# Mutating a minibinder against MoaE

The target is the molybdenum cofactor biosynthesis protein MoaE from Bacillaceae.

Target sequence: MTHTYYEVIDTPISIEDVTNKVIQRECGAVTTFIGTVREFTKGRRTLYLEYVAYKIMAEKQLEKIGTEVEGKWPGTYVAITHRIGTLQISDLAVVVAVATPHRKAAYEANEYIMERIKQIVP

Starting minibinder sequence: GAAFLVRNRGYEEELTDEELRAAQKQVLERAKELAKKVKDPAKREEMEEFVAGLEADVNRVQRNPGTSSETAKKLLQQAEVVLAYLESQ

Folding the sequences together gives this model.
Amino acid sequence: MTHTYYEVIDTPISIEDVTNKVIQRECGAVTTFIGTVREFTKGRRTLYLEYVAYKIMAEKQLEKIGTEVEGKWPGTYVAITHRIGTLQISDLAVVVAVATPHRKAAYEANEYIMERIKQIVP
Amino acid sequence: GAAFLVRNRGYEEELTDEELRAAQKQVLERAKELAKKVKDPAKREEMEEFVAGLEADVNRVQRNPGTSSETAKKLLQQAEVVLAYLESQ
């Protein structure tokens, strides 16, 4: 039985844990995207960012993105963990892992996921 | 619709515990009103589920006078994210 994981957490994200969730024997490619907090955004210096979400609602929205991906790229496994709370410069805000049979879809699906995440995380 | 609120560093006005709790109730009641008006039945059911969870959390804070101001403020912010999402539906 295939599993996909969508989490919103208020503790640091483990890249390894997110990536390991999508490892499948039938998949030969995994891509992991790591979004971090930048020091400068639009010419302004960032001291820290605060992310607020209602966990259950936010996780459902991430799950919907994953479902879109599974429909567009059959045979794809997705895990997304987004951190909330107060994040400092260079903290990991989001980690997206995608596993696919072959590498092209892993790049395409991960890019799609990030574009969709930008729509729900302004 | 946005499911997260992102803020850069800045000053925020402090609310008293009484003001925070009153705001929680007001936001919750507005969210309940909007959820009922969602046209698509599947979306409405989903929104009402989110609002029911939020209501349980708000009730827990309202019944516990020992809840910290930080916890109460966090819940208010979460409620405002839910309300903003509903307003975009």

All structures and binding outcomes described here are computed predictions, not measurements.

## 1. R to I at position 7

Changing R to I at binder position 7 decreases predicted affinity relative to the starting design, our initial reference. The binder's R7 sits on a strand, where it forms a backbone hydrogen bond with target E50 while its side chain rests against that residue and makes a salt bridge. The isoleucine variant cannot be placed reliably on the target, so its contacts are unknown.

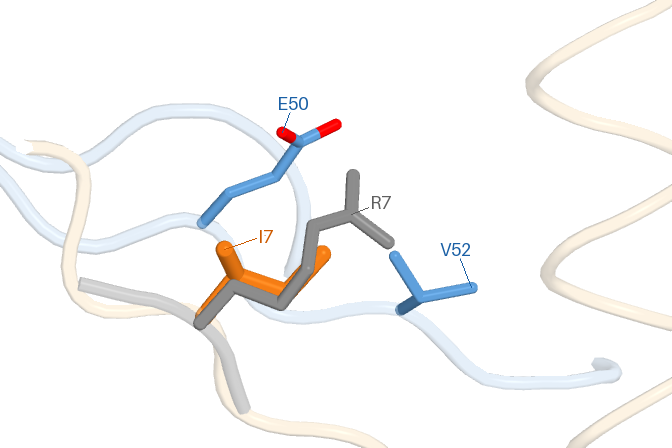
R to I at position 7 near target E50 and V52, with the old side chain in gray, the new one in orange and target residues in blue. Throughout, dashed lines are the polar contacts of just the one model drawn; the text follows the consensus of the predictions, so the two can differ.

## 2. A to H at position 2

The variant with A to H at position 2 underperforms in silico. In the reference, A2 lies in the binder's N-terminal loop and touches target P122. A larger, more polar ring may suit this nonpolar contact less well, though the variant's binding mode is too uncertain to confirm it.

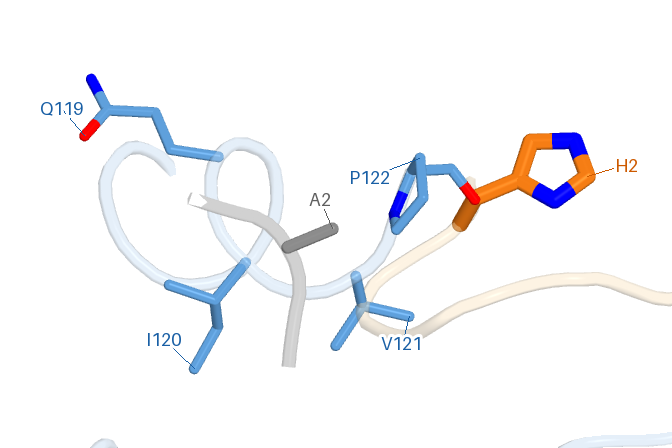
A to H at position 2, overlaid on the reference pose, with target Q119, I120, V121 and P122.

## 3. N to A at position 8

Mutating N to A at position 8 is expected to hurt. Binder N8, in the loop just after the strand, leans against target L49. Shortening the side chain could remove that contact or change the loop's preferred shape, but there is no dependable model of the complex to tell these apart.

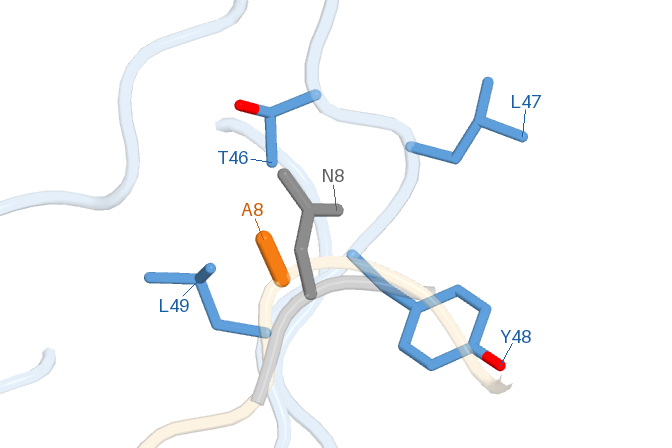
N to A at position 8, with target T46, L47, Y48 and L49.

## 4. F to Y at position 50

With F to Y at position 50, predicted affinity increases, and this variant becomes the reference. F50, on the binder's second helix, lies against target I56, M57 and K60. Tyrosine keeps those contacts and adds a hydrogen bond to target Q61, and binder E46 gains a hydrogen bond to Q61 as well. The likely benefit is that the ring still covers a largely nonpolar patch while the new hydroxyl reaches a polar partner at its edge.

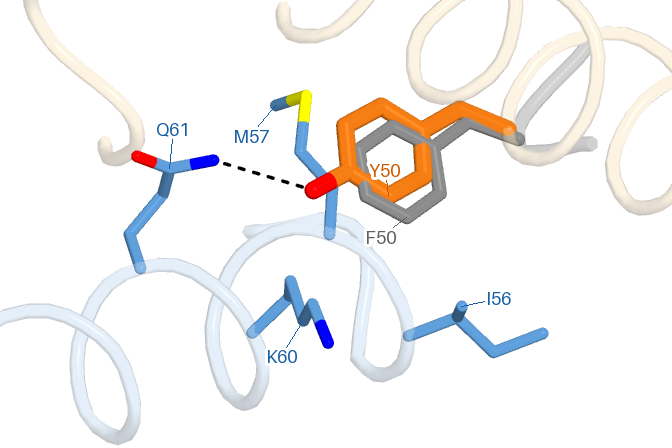
F to Y at position 50, with target I56, M57, K60 and Q61.

## 5. G to L at position 10

G to L at position 10 is predicted to be damaging. The binder's loop glycine only grazes target Y48, and leucine makes similarly faint contact with target L47. Elsewhere, target Y54 loses its packing with binder L54 and Q78 and its hydrogen bond with binder D57. Glycine allows backbone shapes that leucine disfavors, so the mutation may shift how the binder sits while adding little locally.

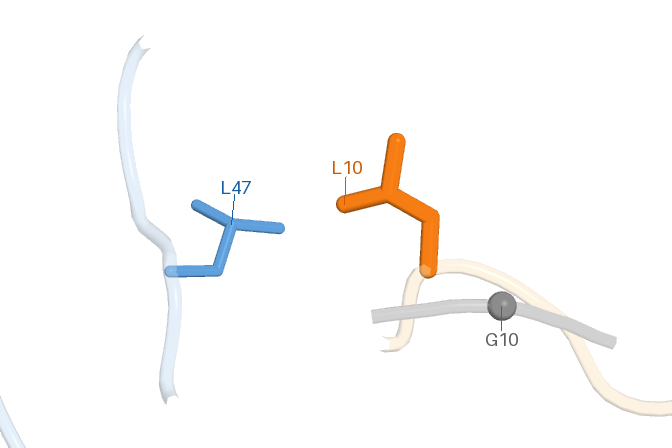
G to L at position 10, with target L47.

## 6. A to Y at position 3

Predicted affinity decreases sharply with A to Y at position 3. Binder A3, in the N-terminal loop, touches target Q61 and forms a backbone hydrogen bond with target I120. With the backbones this close, there may be little room for an aromatic ring. That remains an inference, since the variant has no trustworthy bound arrangement.

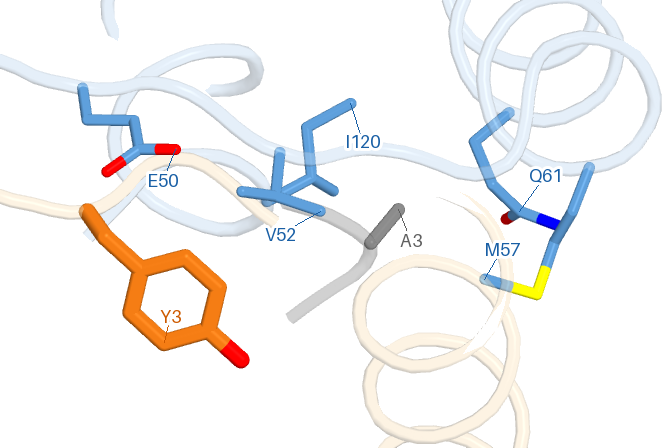
A to Y at position 3, overlaid on the reference pose, with target residues including M57, Q61 and I120.

## 7. Y to E at position 85

The variant carrying Y to E at position 85 underperforms the reference in silico. Y85, on the binder's third helix, rests against target M57 and Q61 and hydrogen bonds to the latter. Glutamate keeps the M57 contact and the hydrogen bond but no longer packs against Q61.

The surroundings also rearrange. Binder E46 and Y50 lose their hydrogen bonds to target Q61, and Y50 exchanges its contact with target K60 for one with target Y54. New contacts from binder A3 to target A58 and I120 apparently do not compensate. The Y85 ring may help organize the binder's contacts around target Q61.

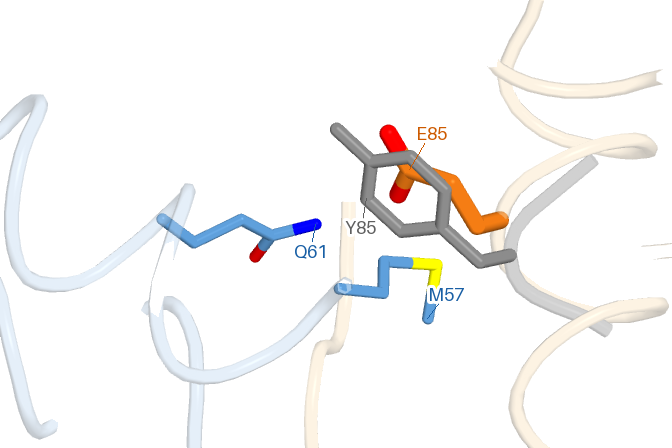
Y to E at position 85, with target M57 and Q61.

## 8. A to F at position 3

A to F at position 3 is expected to hurt severely. No reliable complex emerges, leaving the fate of alanine's contacts with target Q61 and I120 unknown. Phenylalanine lacks tyrosine's hydroxyl yet also fares badly, which points to the bulk of the ring as the shared problem.

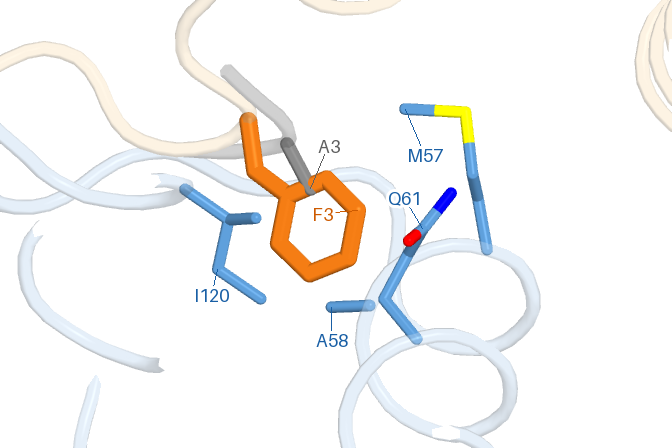
A to F at position 3, with target M57, A58, Q61 and I120.

## 9. E to M at position 46

Changing E to M at position 46 is predicted to be highly damaging. From the second helix, binder E46 makes a salt bridge with target K64 and a hydrogen bond with target Q61. Methionine is uncharged and a poor hydrogen bond partner. Losing those polar links is a plausible cause, although the variant's placement is too uncertain to inspect.

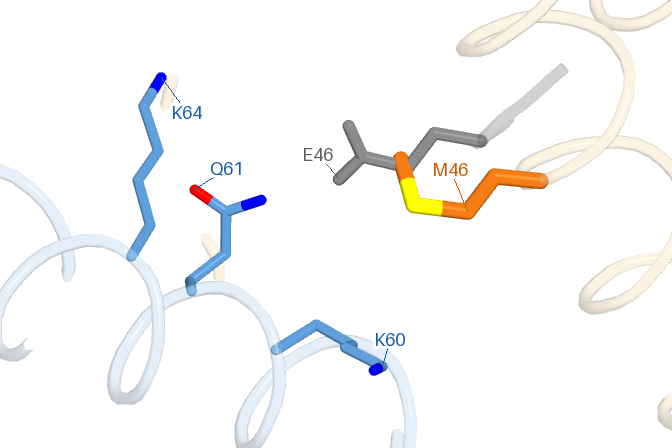
E to M at position 46, with target K60, Q61 and K64.

## 10. L to M at position 54

L to M at position 54 is predicted to be tolerated, with essentially no change, so the reference keeps leucine. Binder L54, on the second helix, contacts target Y54 through both packing and a hydrogen bond from its own backbone. Methionine retains the bond and loses the packing, suggesting that this side-chain contact contributes little.

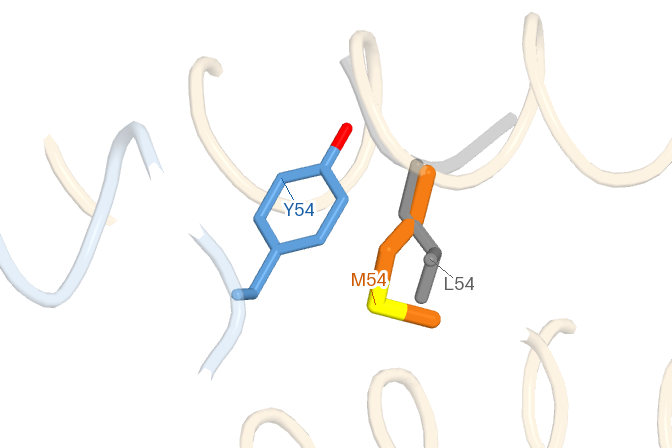
L to M at binder position 54, with target Y54.

## 11. G to S at position 53

The variant with G to S at position 53 outperforms the reference by a wide margin in silico and replaces it, carrying Y50 forward too. Binder G53, in the second helix, offers only a backbone hydrogen bond to target Y54. Serine preserves it, adds a side-chain hydrogen bond to the same tyrosine, and nestles against target Y54 and I56. A small hydroxyl-bearing side chain seems well matched to this space, and replacing glycine may also steady the helix.

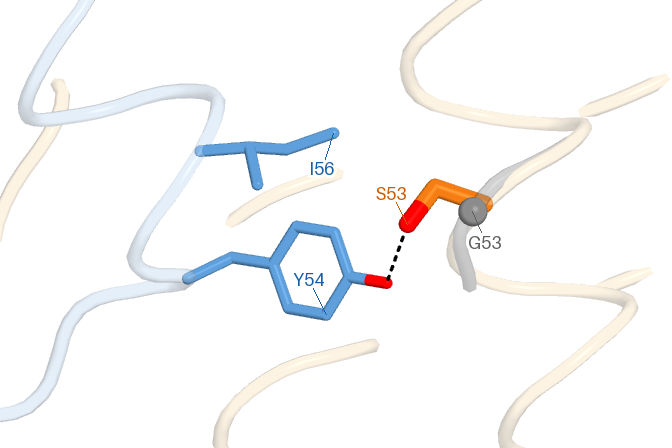
G to S at position 53, with target Y54 and I56.

## 12. R to S at position 7

R to S at position 7 is predicted to be advantageous, and it joins Y50 and S53 in the reference. Serine keeps the strand's backbone hydrogen bond with target E50 but gives up arginine's salt bridge and packing there. Binder S53 also loses touch with target I56. These losses do not explain the gain. They do indicate that the salt bridge is dispensable, so its absence alone is unlikely to account for the earlier isoleucine result.

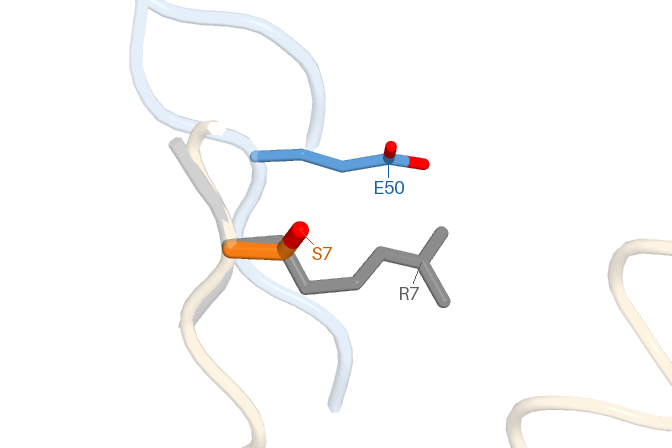
R to S at position 7, with target E50.

## 13. S to I at position 53

Mutating S to I at position 53 greatly decreases predicted affinity. Isoleucine keeps the backbone hydrogen bond and packing with target Y54 and reaches target I56, but it cannot make serine's side-chain hydrogen bond. Meanwhile, binder Y50 loses its own contact with I56. The branched side chain probably costs a useful polar interaction and crowds its neighbor on the helix.

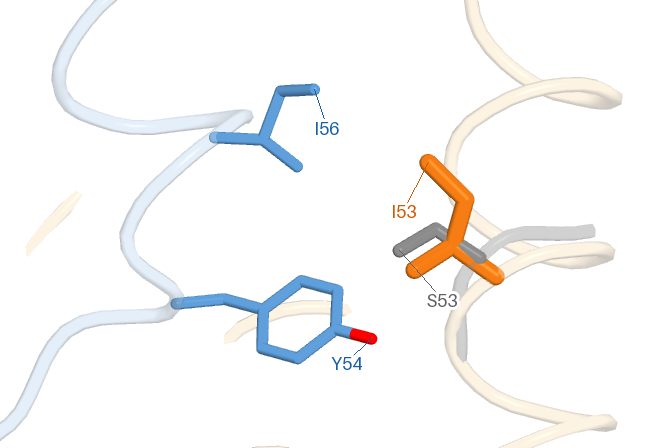
S to I at position 53, with target Y54 and I56.

## 14. S to H at position 7

With S to H at position 7, the binder underperforms badly in silico. Both residues make the same backbone hydrogen bond with target E50, so the contacts offer no explanation. Size alone is not a clear answer either, since the long arginine fares better than isoleucine here.

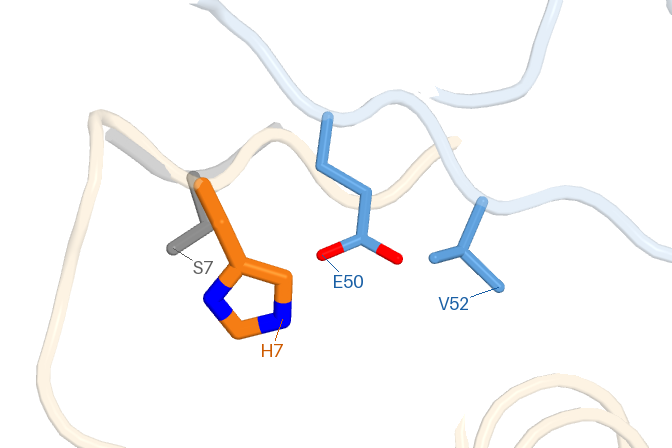
S to H at position 7, with target E50 and V52.

## 15. D to I at position 57

A large decrease in predicted affinity follows from D to I at position 57. Binder D57, on the second helix, hydrogen bonds to target Y54, which an isoleucine side chain cannot do. The variant has no well-defined position on the target, but the result is consistent with this tyrosine favoring polar partners at binder positions 53 and 57.

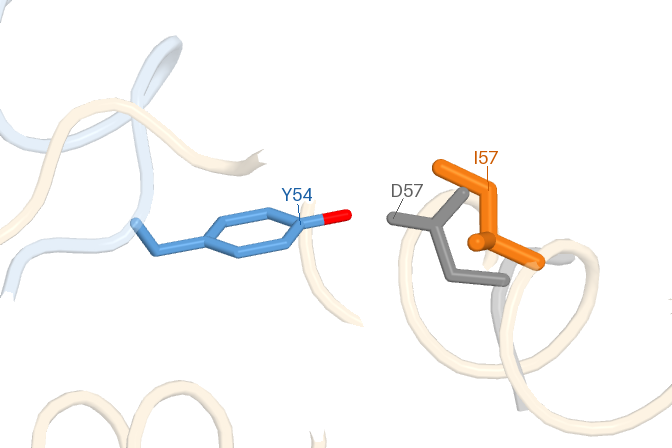
D to I at position 57, overlaid on the reference pose, with target Y54.

## 16. A to K at position 3

A to K at position 3 is predicted to be very damaging. Alanine's contact with target Q61 and backbone bond with target I120 disappear, and lysine finds no lasting partner. Its neighbors loosen too: binder A2 leaves target P122, and binder F4 loses target A53 and A58. Together with the aromatic variants, this suggests that a large side chain, even a flexible one, keeps the loop from seating.

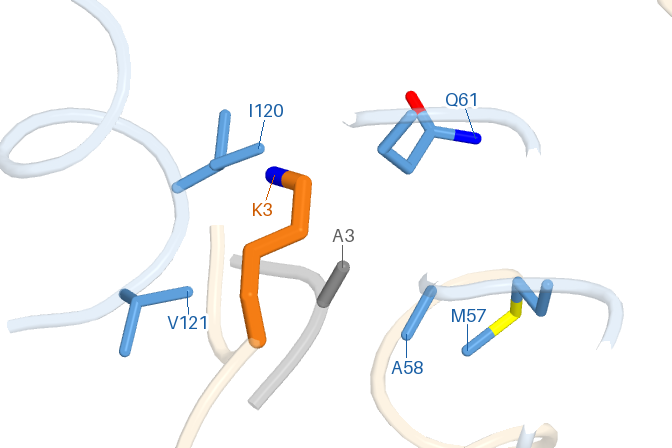
A to K at position 3, with target M57, A58, Q61, I120 and V121.

## 17. V to I at position 82

Changing V to I at position 82 is expected to hurt greatly. On the binder's third helix, either residue sits against target Y54 and M57, and the only contact lost is between binder V6 and target L49. The extra carbon might nudge a tightly fitted interface, but the contacts do not explain so large an effect.

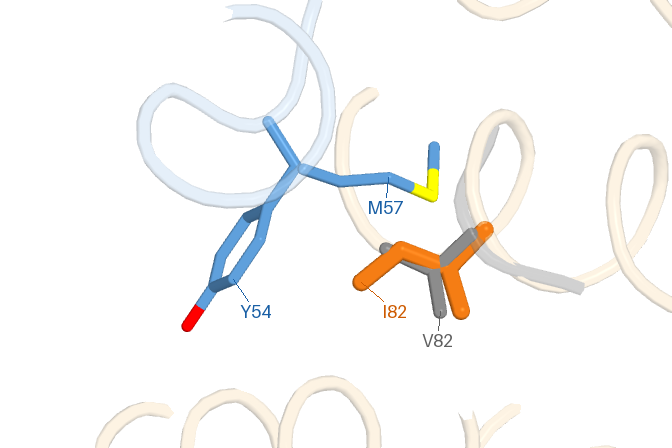
V to I at position 82, with target Y54 and M57.

## The resulting design

The best design combines F to Y at position 50, G to S at position 53 and R to S at position 7. It far outperforms the starting design in silico, and its interface is predicted with confidence.

Final sequence: GAAFLVSNRGYEEELTDEELRAAQKQVLERAKELAKKVKDPAKREEMEEYVASLEADVNRVQRNPGTSSETAKKLLQQAEVVLAYLESQ

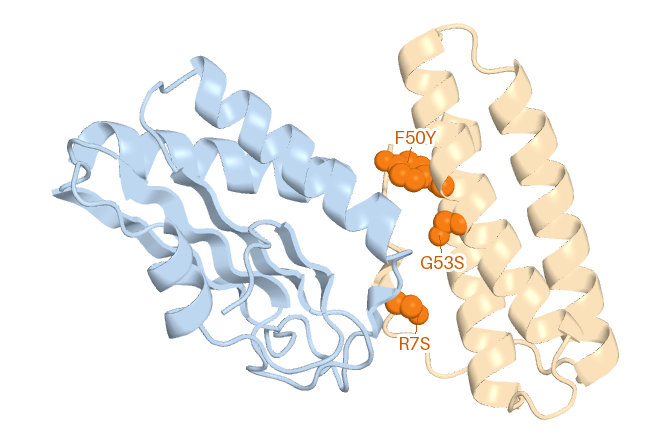
The whole final complex, with the target in pale blue, the binder in pale orange and the mutated side chains S7, Y50 and S53 as orange spheres.

## What MoaE wants from a binder

The predictions favor a binder whose N-terminal segment pairs with the target backbone, with A3 and F4 bonding to target I120, L5 to target V52 and S7 to target E50. Alanine is preferred at position 3, and serine is the best residue tried at position 7. Binder F4 sits among target A53, A58, H82, I84, I120 and V121, although no variant tests its contribution.

On the helices, the predictions favor specific polar partners beside nonpolar packing. Target Y54 is best served by the small hydrogen-bonding side chains of binder S53 and D57, with V82 alongside and either leucine or methionine at binder position 54. Around target M57, Q61 and K64, the preferred binder residues are tyrosines at positions 50 and 85 and an acidic residue at 46.

The models argue against large side chains at binder position 3, isoleucine or histidine at 7, nonpolar replacements at 46, 53 and 57, and glutamate at 85. They also disfavor histidine at 2, alanine at 8, leucine at 10, and even the small step from valine to isoleucine at 82.